Substitutions in a nanobody against a RelE/ParE family toxin

The binder covers a largely helical surface of its target, a bacterial RelE/ParE family toxin from a type II toxin-antitoxin system. Most of this surface comes from the toxin's C-terminal helices and adjoining loops, with smaller parts from a strand and a segment near the N-terminus.

Target sequence: MRIFKTRHFQRWVRKTALSDAALRKAVQEMTAGLIDTDLGGGVVKKRIGLAGRGKRGGARTLVATNKGNRWFFLFGFEKSERDNIGGDELQALQAYAADLLLLSAAHLDAAVADGALLEITDD

Starting nanobody (VHH): QVQLVESGGGLVQAGGSLRLSCAASGRTFSVLVMGWFRQAPGKEREFVAAIFLRSGTTYYADSVKGRFTISRDNAKNTVYLQMNSLKPEDTAVYYCAAQGNSFVSVLGPEGYDYWGQGTQVTVSS

A model of the two together, with the target as the first chain:
Amino acid sequence: MRIFKTRHFQRWVRKTALSDAALRKAVQEMTAGLIDTDLGGGVVKKRIGLAGRGKRGGARTLVATNKGNRWFFLFGFEKSERDNIGGDELQALQAYAADLLLLSAAHLDAAVADGALLEITDD
Amino acid sequence: QVQLVESGGGLVQAGGSLRLSCAASGRTFSVLVMGWFRQAPGKEREFVAAIFLRSGTTYYADSVKGRFTISRDNAKNTVYLQMNSLKPEDTAVYYCAAQGNSFVSVLGPEGYDYWGQGTQVTVSS
């Protein structure tokens, strides 16, 4: 099982209290079926609580996944930043998910080596 | 780092056709999306079409749907914009653009990391 962040997600998440460990735990929960919304097209929504904010003030993450061996954090936002995503944004995320989920292991390794994707590893 | 080179612009009469090409070079394996934007004098740059290079998923602005077709040739690292039934309103500089993994917006120019120099398309009445 491999877990990734896009550079866009990394720029956002670095401004939050979310760690790679919290993101790994969110993926473990999602593999157990704890997904807040399945948006279709390989995109799921997962809420992750933030310190000092209630559930309503926590982070929302959008993740590309085949619900198995591939998990890509694409986009994150707090409720204070926006309420939701629009229909055209969702279509774009689903297209990104389709492309990312077609990448071979060799392409993923190259993308990590180039810094285009950031891999979340154990420990 | 990716370089984009457009070609195929020119002068064409209304109702005519034109095909634009955009060749990508450099570290192209990291490019997920290629697309076309256009800018008429005094207007903001506007989205025309985009294609996701691996899935082939396409997007079009409403103003060009049914007339323009974006396509790809991954072996040549090239995308094409076939423009049919051209109108004077299509007159603009057309820019090729490419996305790595840096942004999720397909429709806005802020989502694109790399840009070509532009090619002029002029549609006469």
């Amino acid at each position: 099982m491999r877990i990734f962040k896009t550079r866009h997600f990394q720029r956002w998440v670095r401004k939050t209290a979310l760690s790679d460990a919290a993101l790994r735990k969110a993926v473990q929960e999602m593999t157990a079926g704890l997904i807040d919304t399945d948006l279709g097209g390989g995109v799921v929504k997962k809420r992750i609580g933030l310190a000092g904010r209630g559930k309503r003030g926590g982070a929302r993450t959008l993740v590309a996944t085949n619900k198995g061996n591939r998990w890509f954090f694409l986009f994150g936002f707090e409720k204070s930043e926006r309420d939701n995503i629009g229909g055209d944004e969702l279509q774009a995320l689903q297209a990104y998910a389709a492309d990312l989920l077609l990448l071979s292991a060799a392409h993923l390794d190259a993308a990590v080596a180039d810094g285009a994707l950031l891999e979340i590893t154990d420990d | 780092q990716v370089q984009l080179v457009e070609s195929g612009g020119g002068l064409v009469q209304a109702g005519g056709s034109l095909r634009l090409s955009c060749a990508a070079s450099g570290r192209t394996f990291s490019v997920l999306v290629m697309g076309w934007f256009r800018q008429a004098p005094g207007k903001e740059r506007e989205f025309v079409a985009a294609i996701f290079l691996r899935s082939g998923t396409t997007y079009y602005a409403d103003s060009v749907k049914g007339r323009f077709t974006i396509s790809r040739d991954n072996a040549k690292n090239t995308v094409y914009l076939q423009m049919n039934s051209l109108k004077p309103e299509d007159t603009a500089v057309y820019y090729c653009a490419a996305q790595g993994n840096s942004f999720v917006s397909v429709l806005g120019p802020e989502g694109y990391d790399y840009w070509g120099q532009g090619t002029q398309v002029t549609v006469s009445s």

Numbering runs sequentially along each chain and follows no antibody scheme. The target's Q91, A92, A95, Y96 and D99 lie along one helical stretch, and H107, A110 and D114 along the next. Nothing here is measured: every structure and every effect on binding is a computed prediction.

Step 1 makes S30→T in CDR1 and Y59→D in CDR2. S30 only grazes target A116, while Y59 rests against target Q91 and A95 and hydrogen-bonds to the backbone of Q91 and A92. Predicted binding versus the starting design: about equivalent. T30 brushes target D114 and D59 holds no lasting contact, which suggests that the tyrosine's contacts are worth little. Neither substitution is kept.

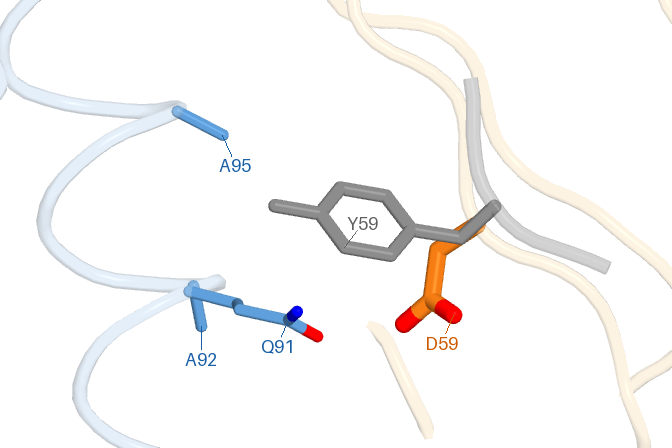
Y59→D beside target Q91, A92 and A95, with the old side chain gray, the new one orange and target residues blue. Dashes in these pictures mark polar contacts in a single prediction; only those that persist from model to model count as bonds in the text.

Step 2 makes V104→I in CDR3, where the valine touches F75 on the target's strand. Compared with the best design so far, the variant shows essentially no change in predicted affinity. I104 lies against target H8 instead, and binder Y59 loses its bond to the target's A92 backbone. One small contact seems to replace another, and V104 stays.

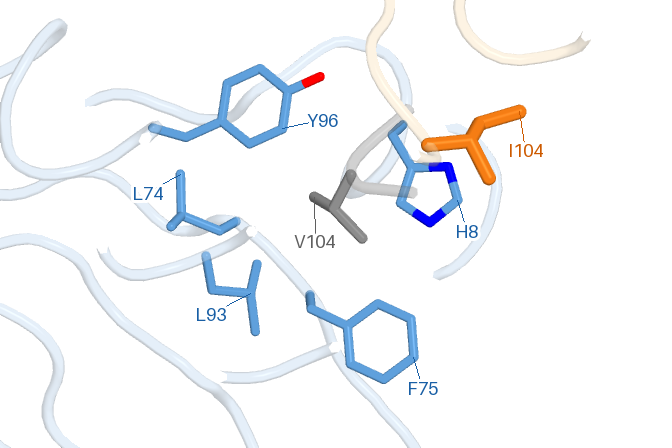
V104→I among target H8, L74, F75, L93 and Y96.

Step 3 pairs L53→P with Y59→R, both in CDR2. L53 skims target D99, and Y59 meets target Q91, A92 and A95. If the binder takes on this pair, its engagement with the target will likely be impaired. The variant cannot be placed reliably, so its contacts are unknown. Since Y59 seems dispensable in step 1, suspicion falls on proline, which restricts the loop and removes a backbone NH, though this step does not isolate it. Both are dropped.

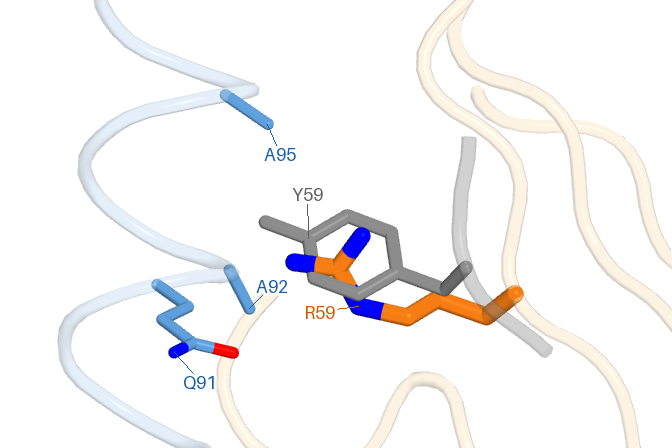
Y59→R with target Q91, A92 and A95.

Step 4 makes T57→I in CDR2, where the threonine sits against target A95. Applied to this binder, the substitution is predicted to be roughly neutral for binding. I57 keeps the same partner, so the extra hydrocarbon apparently finds little more to cover. Elsewhere, binder N101 settles against target A116 and binder Y59 stops resting on target Q91. The starting design stands.

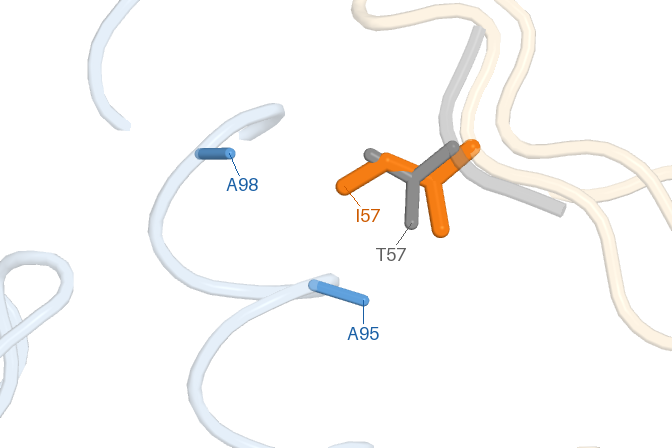
T57→I near target A95 and A98.

Step 5 combines F29→Y in CDR1 with R54→Y in CDR2. F29 touches target A110, while R54 lies along target D99 and L103 and bonds to D99 through its backbone. Modelled binding versus the best design so far: stronger. Both tyrosines keep those contacts, with Y29 also reaching target H107 and Y54 reaching target L102. Binder R27 and L32 gain packing against target D114 and L100, respectively. An aromatic ring plausibly suits the leucine patch better than a charged arginine, but either substitution could be responsible. Both are carried forward.

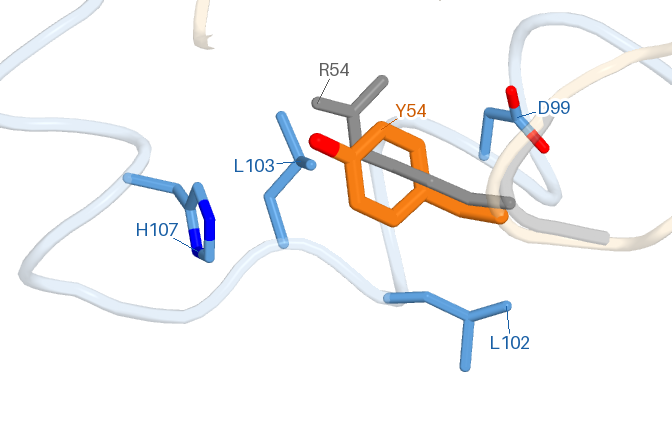
R54→Y with target D99, L102, L103 and H107.

Step 6 makes S55→D in CDR2 and F103→Y in CDR3. S55 touches target A98 and bonds to target D99 through both side chain and backbone, while F103 now lies against target L74 and Y96. Compared with the best design so far, the variant shows a large loss of predicted affinity. No dependable binding arrangement emerges. The aspartate may repel target D99, the tyrosine may push a hydroxyl into nonpolar surroundings, or both may happen. The pair is discarded.

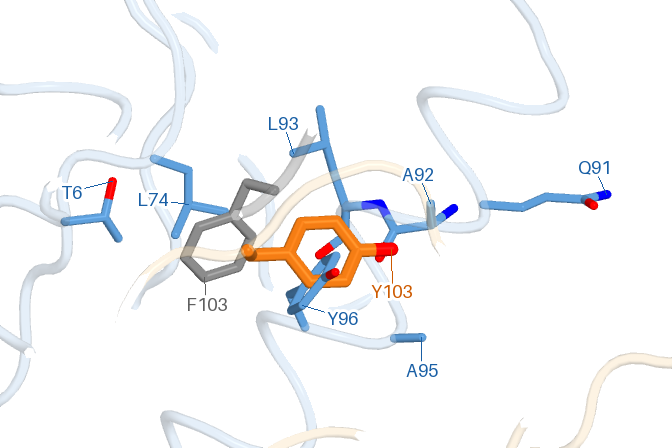
F103→Y, laid onto the earlier design's pose, with nearby target residues including L74, A92, L93 and Y96.

Step 7 makes Q99→V in the binder's CDR3, where the glutamine hydrogen-bonds to target Y96. With this substitution, engagement will likely be severely impaired. The model no longer settles on a position for the binder. Valine's side chain cannot make that bond, and its branched shape may also disturb the base of CDR3. Here the effect belongs to one substitution, and Q99 stays.

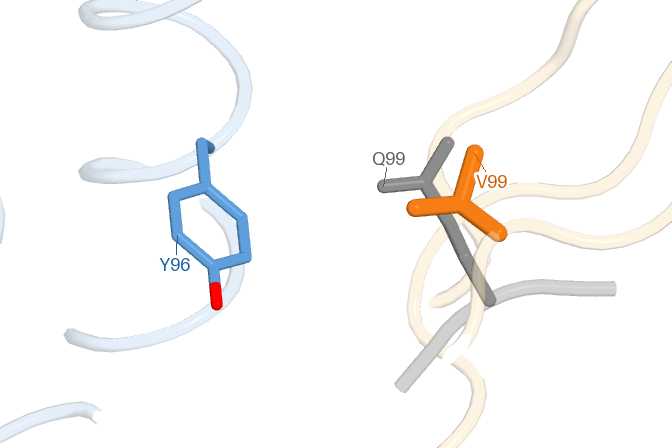
Binder Q99→V beside target Y96.

Step 8 makes R27→L in CDR1 and Y59→R in CDR2. R27 forms a salt bridge with target D114, and Y59 bonds to the backbone of target Q91. The pair is predicted to be about neutral for binding. L27 has no persistent partner, R59 only brushes target D88, Q91 and A92, and binder N101 loses its bond to the target's A116 backbone. The salt bridge thus appears expendable, and the tolerance of R59 points again to proline in step 3. Neither substitution is adopted.

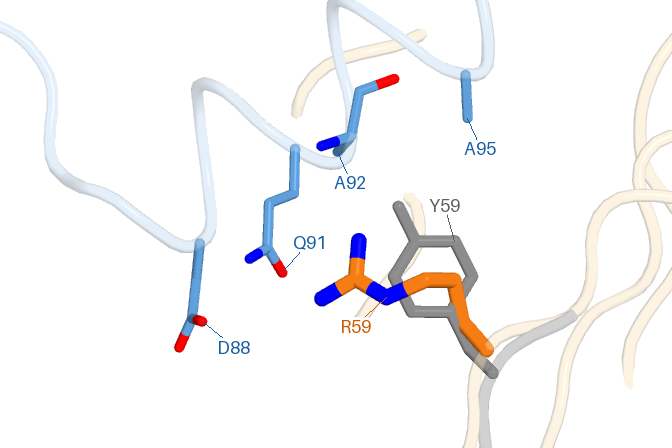
Y59→R with target D88, Q91, A92 and A95.

Step 9 makes N101→M in CDR3. The asparagine touches target R7 and A116 and bonds to the A116 backbone. Expected binding versus the best design so far: stronger. M101 nestles against target A111 and L117, and its backbone bonds to target Y96. Its neighbour S102 now touches target H8 and bonds to both the H8 backbone and Y96. A flexible, nonpolar side chain probably suits this alanine and leucine patch and helps seat the loop. M101 is carried forward.

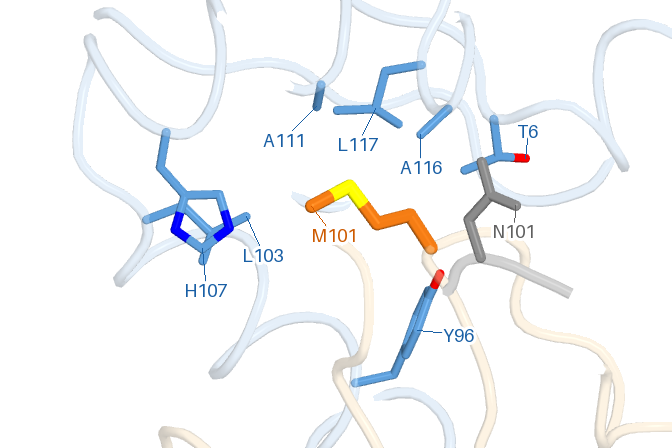
N101→M with surrounding target residues including Y96, A111, A116 and L117.

Step 10 makes L32→Y in CDR1 and F103→Y in CDR3. L32 sits among target Y96, D99, L100 and L103. Binder F103 contacts target F75, A92, L93 and Y96, with a backbone bond to Y96. Relative to the best design so far, the variant shows a steep drop in computed affinity. Its placement is too uncertain to read contacts from. Both sites are largely nonpolar and may lack room for a bigger, more polar group. F103→Y also features in step 6, but is never tested alone. Neither is kept.

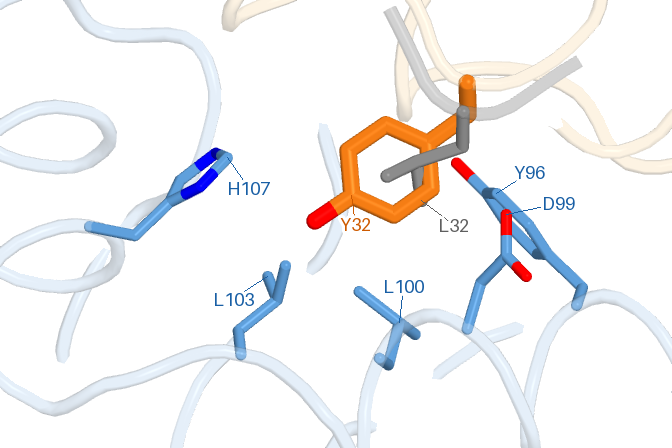
L32→Y among target Y96, D99, L100, L103 and H107.

Step 11 makes L32→S and F103→I, replacing the same two residues that lie against target Y96. If the binder takes these on, its engagement will likely be greatly weakened. S32 only grazes target Y96 and D99, while I103 touches target L74, L93 and Y96. Binder Y29, Y54 and S102 each lose an interaction, although binder D113 gains a salt bridge to target R7. The smaller side chains probably leave hydrophobic surface uncovered, and the new charge pair does not appear to compensate. Both are rejected.

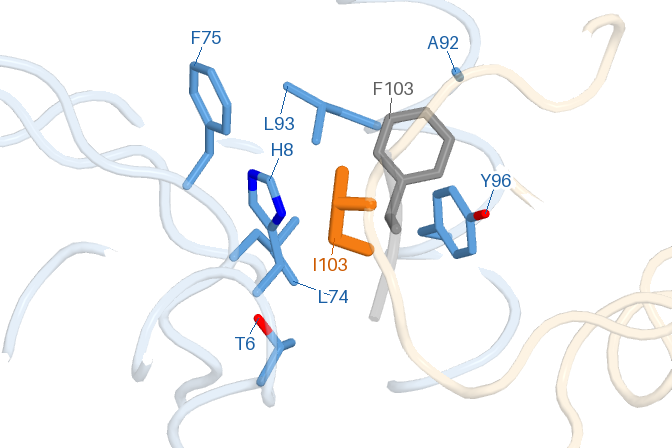
F103→I with target residues including L74, F75, A92, L93 and Y96.

Step 12 makes F52→H and Y54→V in CDR2. F52 covers target A95, Y96 and D99, while Y54 spans target D99, L102, L103 and H107 and bonds to D99 through its backbone. The pair is predicted to be strongly detrimental to binding. H52 gains a hydrogen bond to D99 but leaves Y96, and V54 reaches only D99 and L102. Binder L32, L53 and T57 also lose interactions. Reduced coverage by the two large rings is a likely cause, with the share of each unknown. F52 and Y54 stay.

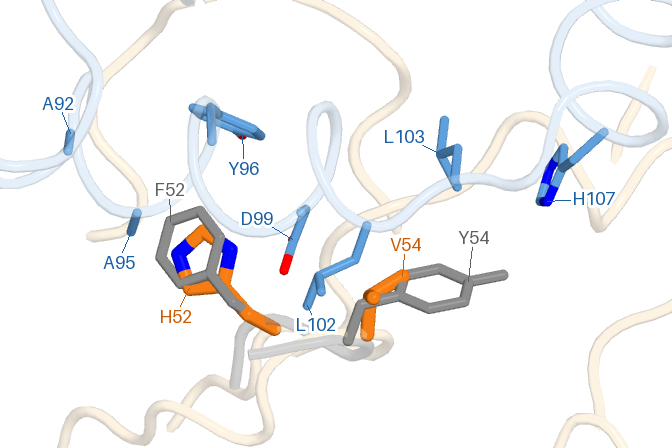
Y54→V and F52→H with target residues including A95, Y96, D99, L102, L103 and H107.

Step 13 makes F52→L and S55→N in CDR2. F52 lies over target A95, Y96 and D99, and S55 hydrogen-bonds to D99. Predicted binding versus the best design so far: much weaker. L52 loses target Y96, yet N55 keeps the D99 bonds and adds one to the A95 backbone, and binder V33 and G100 gain contact with Y96. The contacts alone explain so large a drop poorly. As in step 12, position 52 parts from Y96, which hints that its phenyl ring matters, though asparagine may also crowd the turn. Neither is retained.

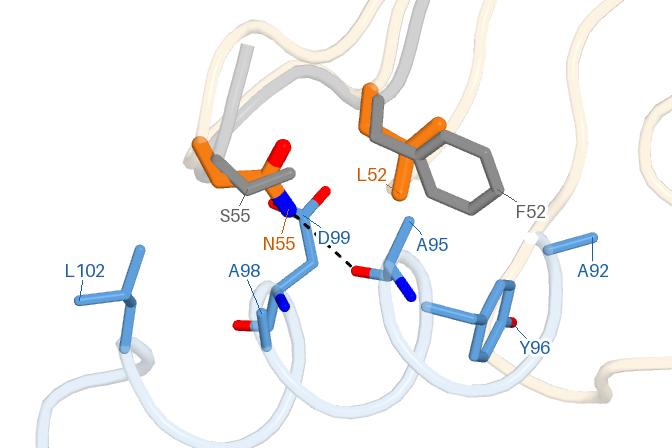
S55→N and F52→L with target residues including A95, Y96, A98 and D99.

Step 14 makes L32→T in CDR1 and L53→R in CDR2. L32 contacts target Y96, D99, L100 and L103, and L53 bonds to D99 through its backbone. Compared with the best design so far, the variant shows a loss of predicted affinity. R53 preserves the backbone bond, but T32 makes only glancing contact with Y96 and D99. Binder Y29 lets go of target H107 and S102 stops resting on target H8, while binder M101 picks up target L103. A small polar residue at position 32 is again the plausible cause, although arginine may contribute. The pair is dropped.

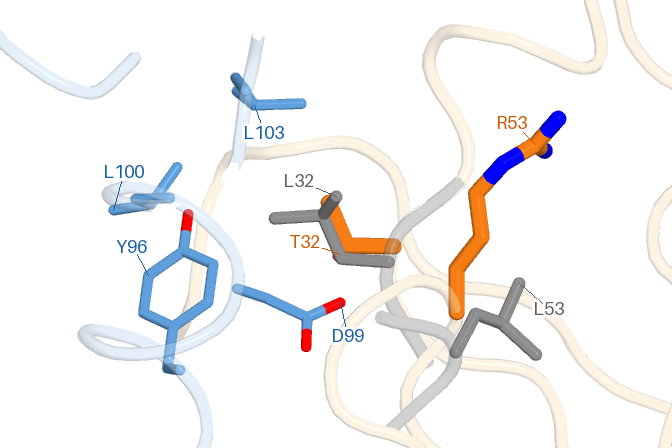
L32→T and L53→R with target Y96, D99, L100 and L103.

Step 15 makes V33→L in CDR1 and S55→G in CDR2. V33 has no stable target contact at this stage, and S55 bonds to target D99 through side chain and backbone. If the binder takes on both, its engagement will likely be enhanced. L33 also stays clear of the target, G55 keeps only the backbone bond, and binder S102 and F103 shed some contacts, so the contacts do not explain the gain. Glycine may ease the CDR2 turn, or leucine may improve packing within the binder. Both are carried forward.

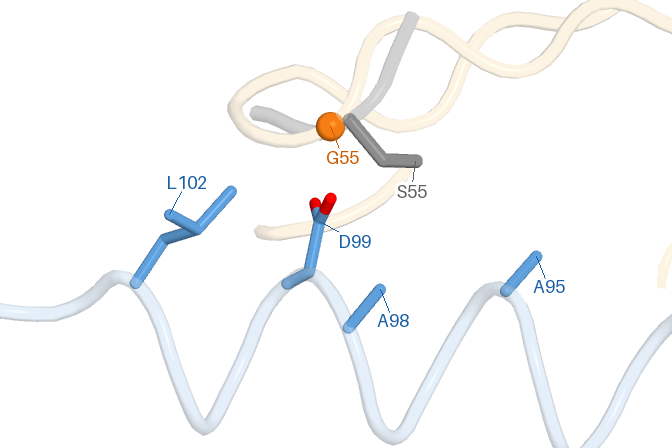
S55→G near target A95, A98, D99 and L102.

The best design overall carries F29→Y, V33→L, R54→Y, S55→G and N101→M. It is predicted to bind far better than the starting nanobody, and its interface is modelled with confidence.

Final sequence: QVQLVESGGGLVQAGGSLRLSCAASGRTYSVLLMGWFRQAPGKEREFVAAIFLYGGTTYYADSVKGRFTISRDNAKNTVYLQMNSLKPEDTAVYYCAAQGMSFVSVLGPEGYDYWGQGTQVTVSS

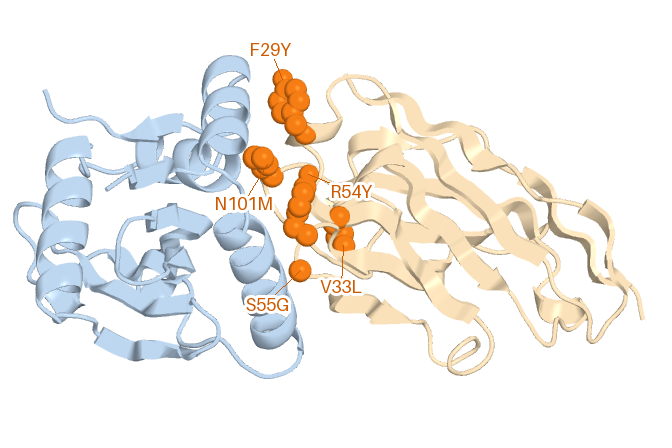
The whole final complex, with the target pale blue, the binder pale orange and side chains that differ from the start as orange spheres.

The predictions favor a binder that surrounds target Y96 and the nearby leucines with nonpolar side chains: leucine at binder position 32 and phenylalanine at 52 and 103. They favor tyrosines at 29 and 54, reaching target H107 and L102, and methionine at 101 against target A111 and L117. Target D99 is held by the backbone of binder residues 53 to 55, with glycine at 55 favored alongside leucine at 33. Glutamine is strongly preferred to valine at binder position 99, although its bond to Y96 is not seen in the final model. Among these preferences, only those at 99 and 101 rest on single substitutions.

Binder positions 27, 30, 57, 59 and 104 appear tolerant of the changes tried. With the caution that paired substitutions require, the predictions argue against proline at 53, an acidic residue at 55 beside target D99, small polar residues or tyrosine at 32, and replacing the aromatic residues at 52, 54 and 103, even when a new hydrogen bond or salt bridge appears in exchange.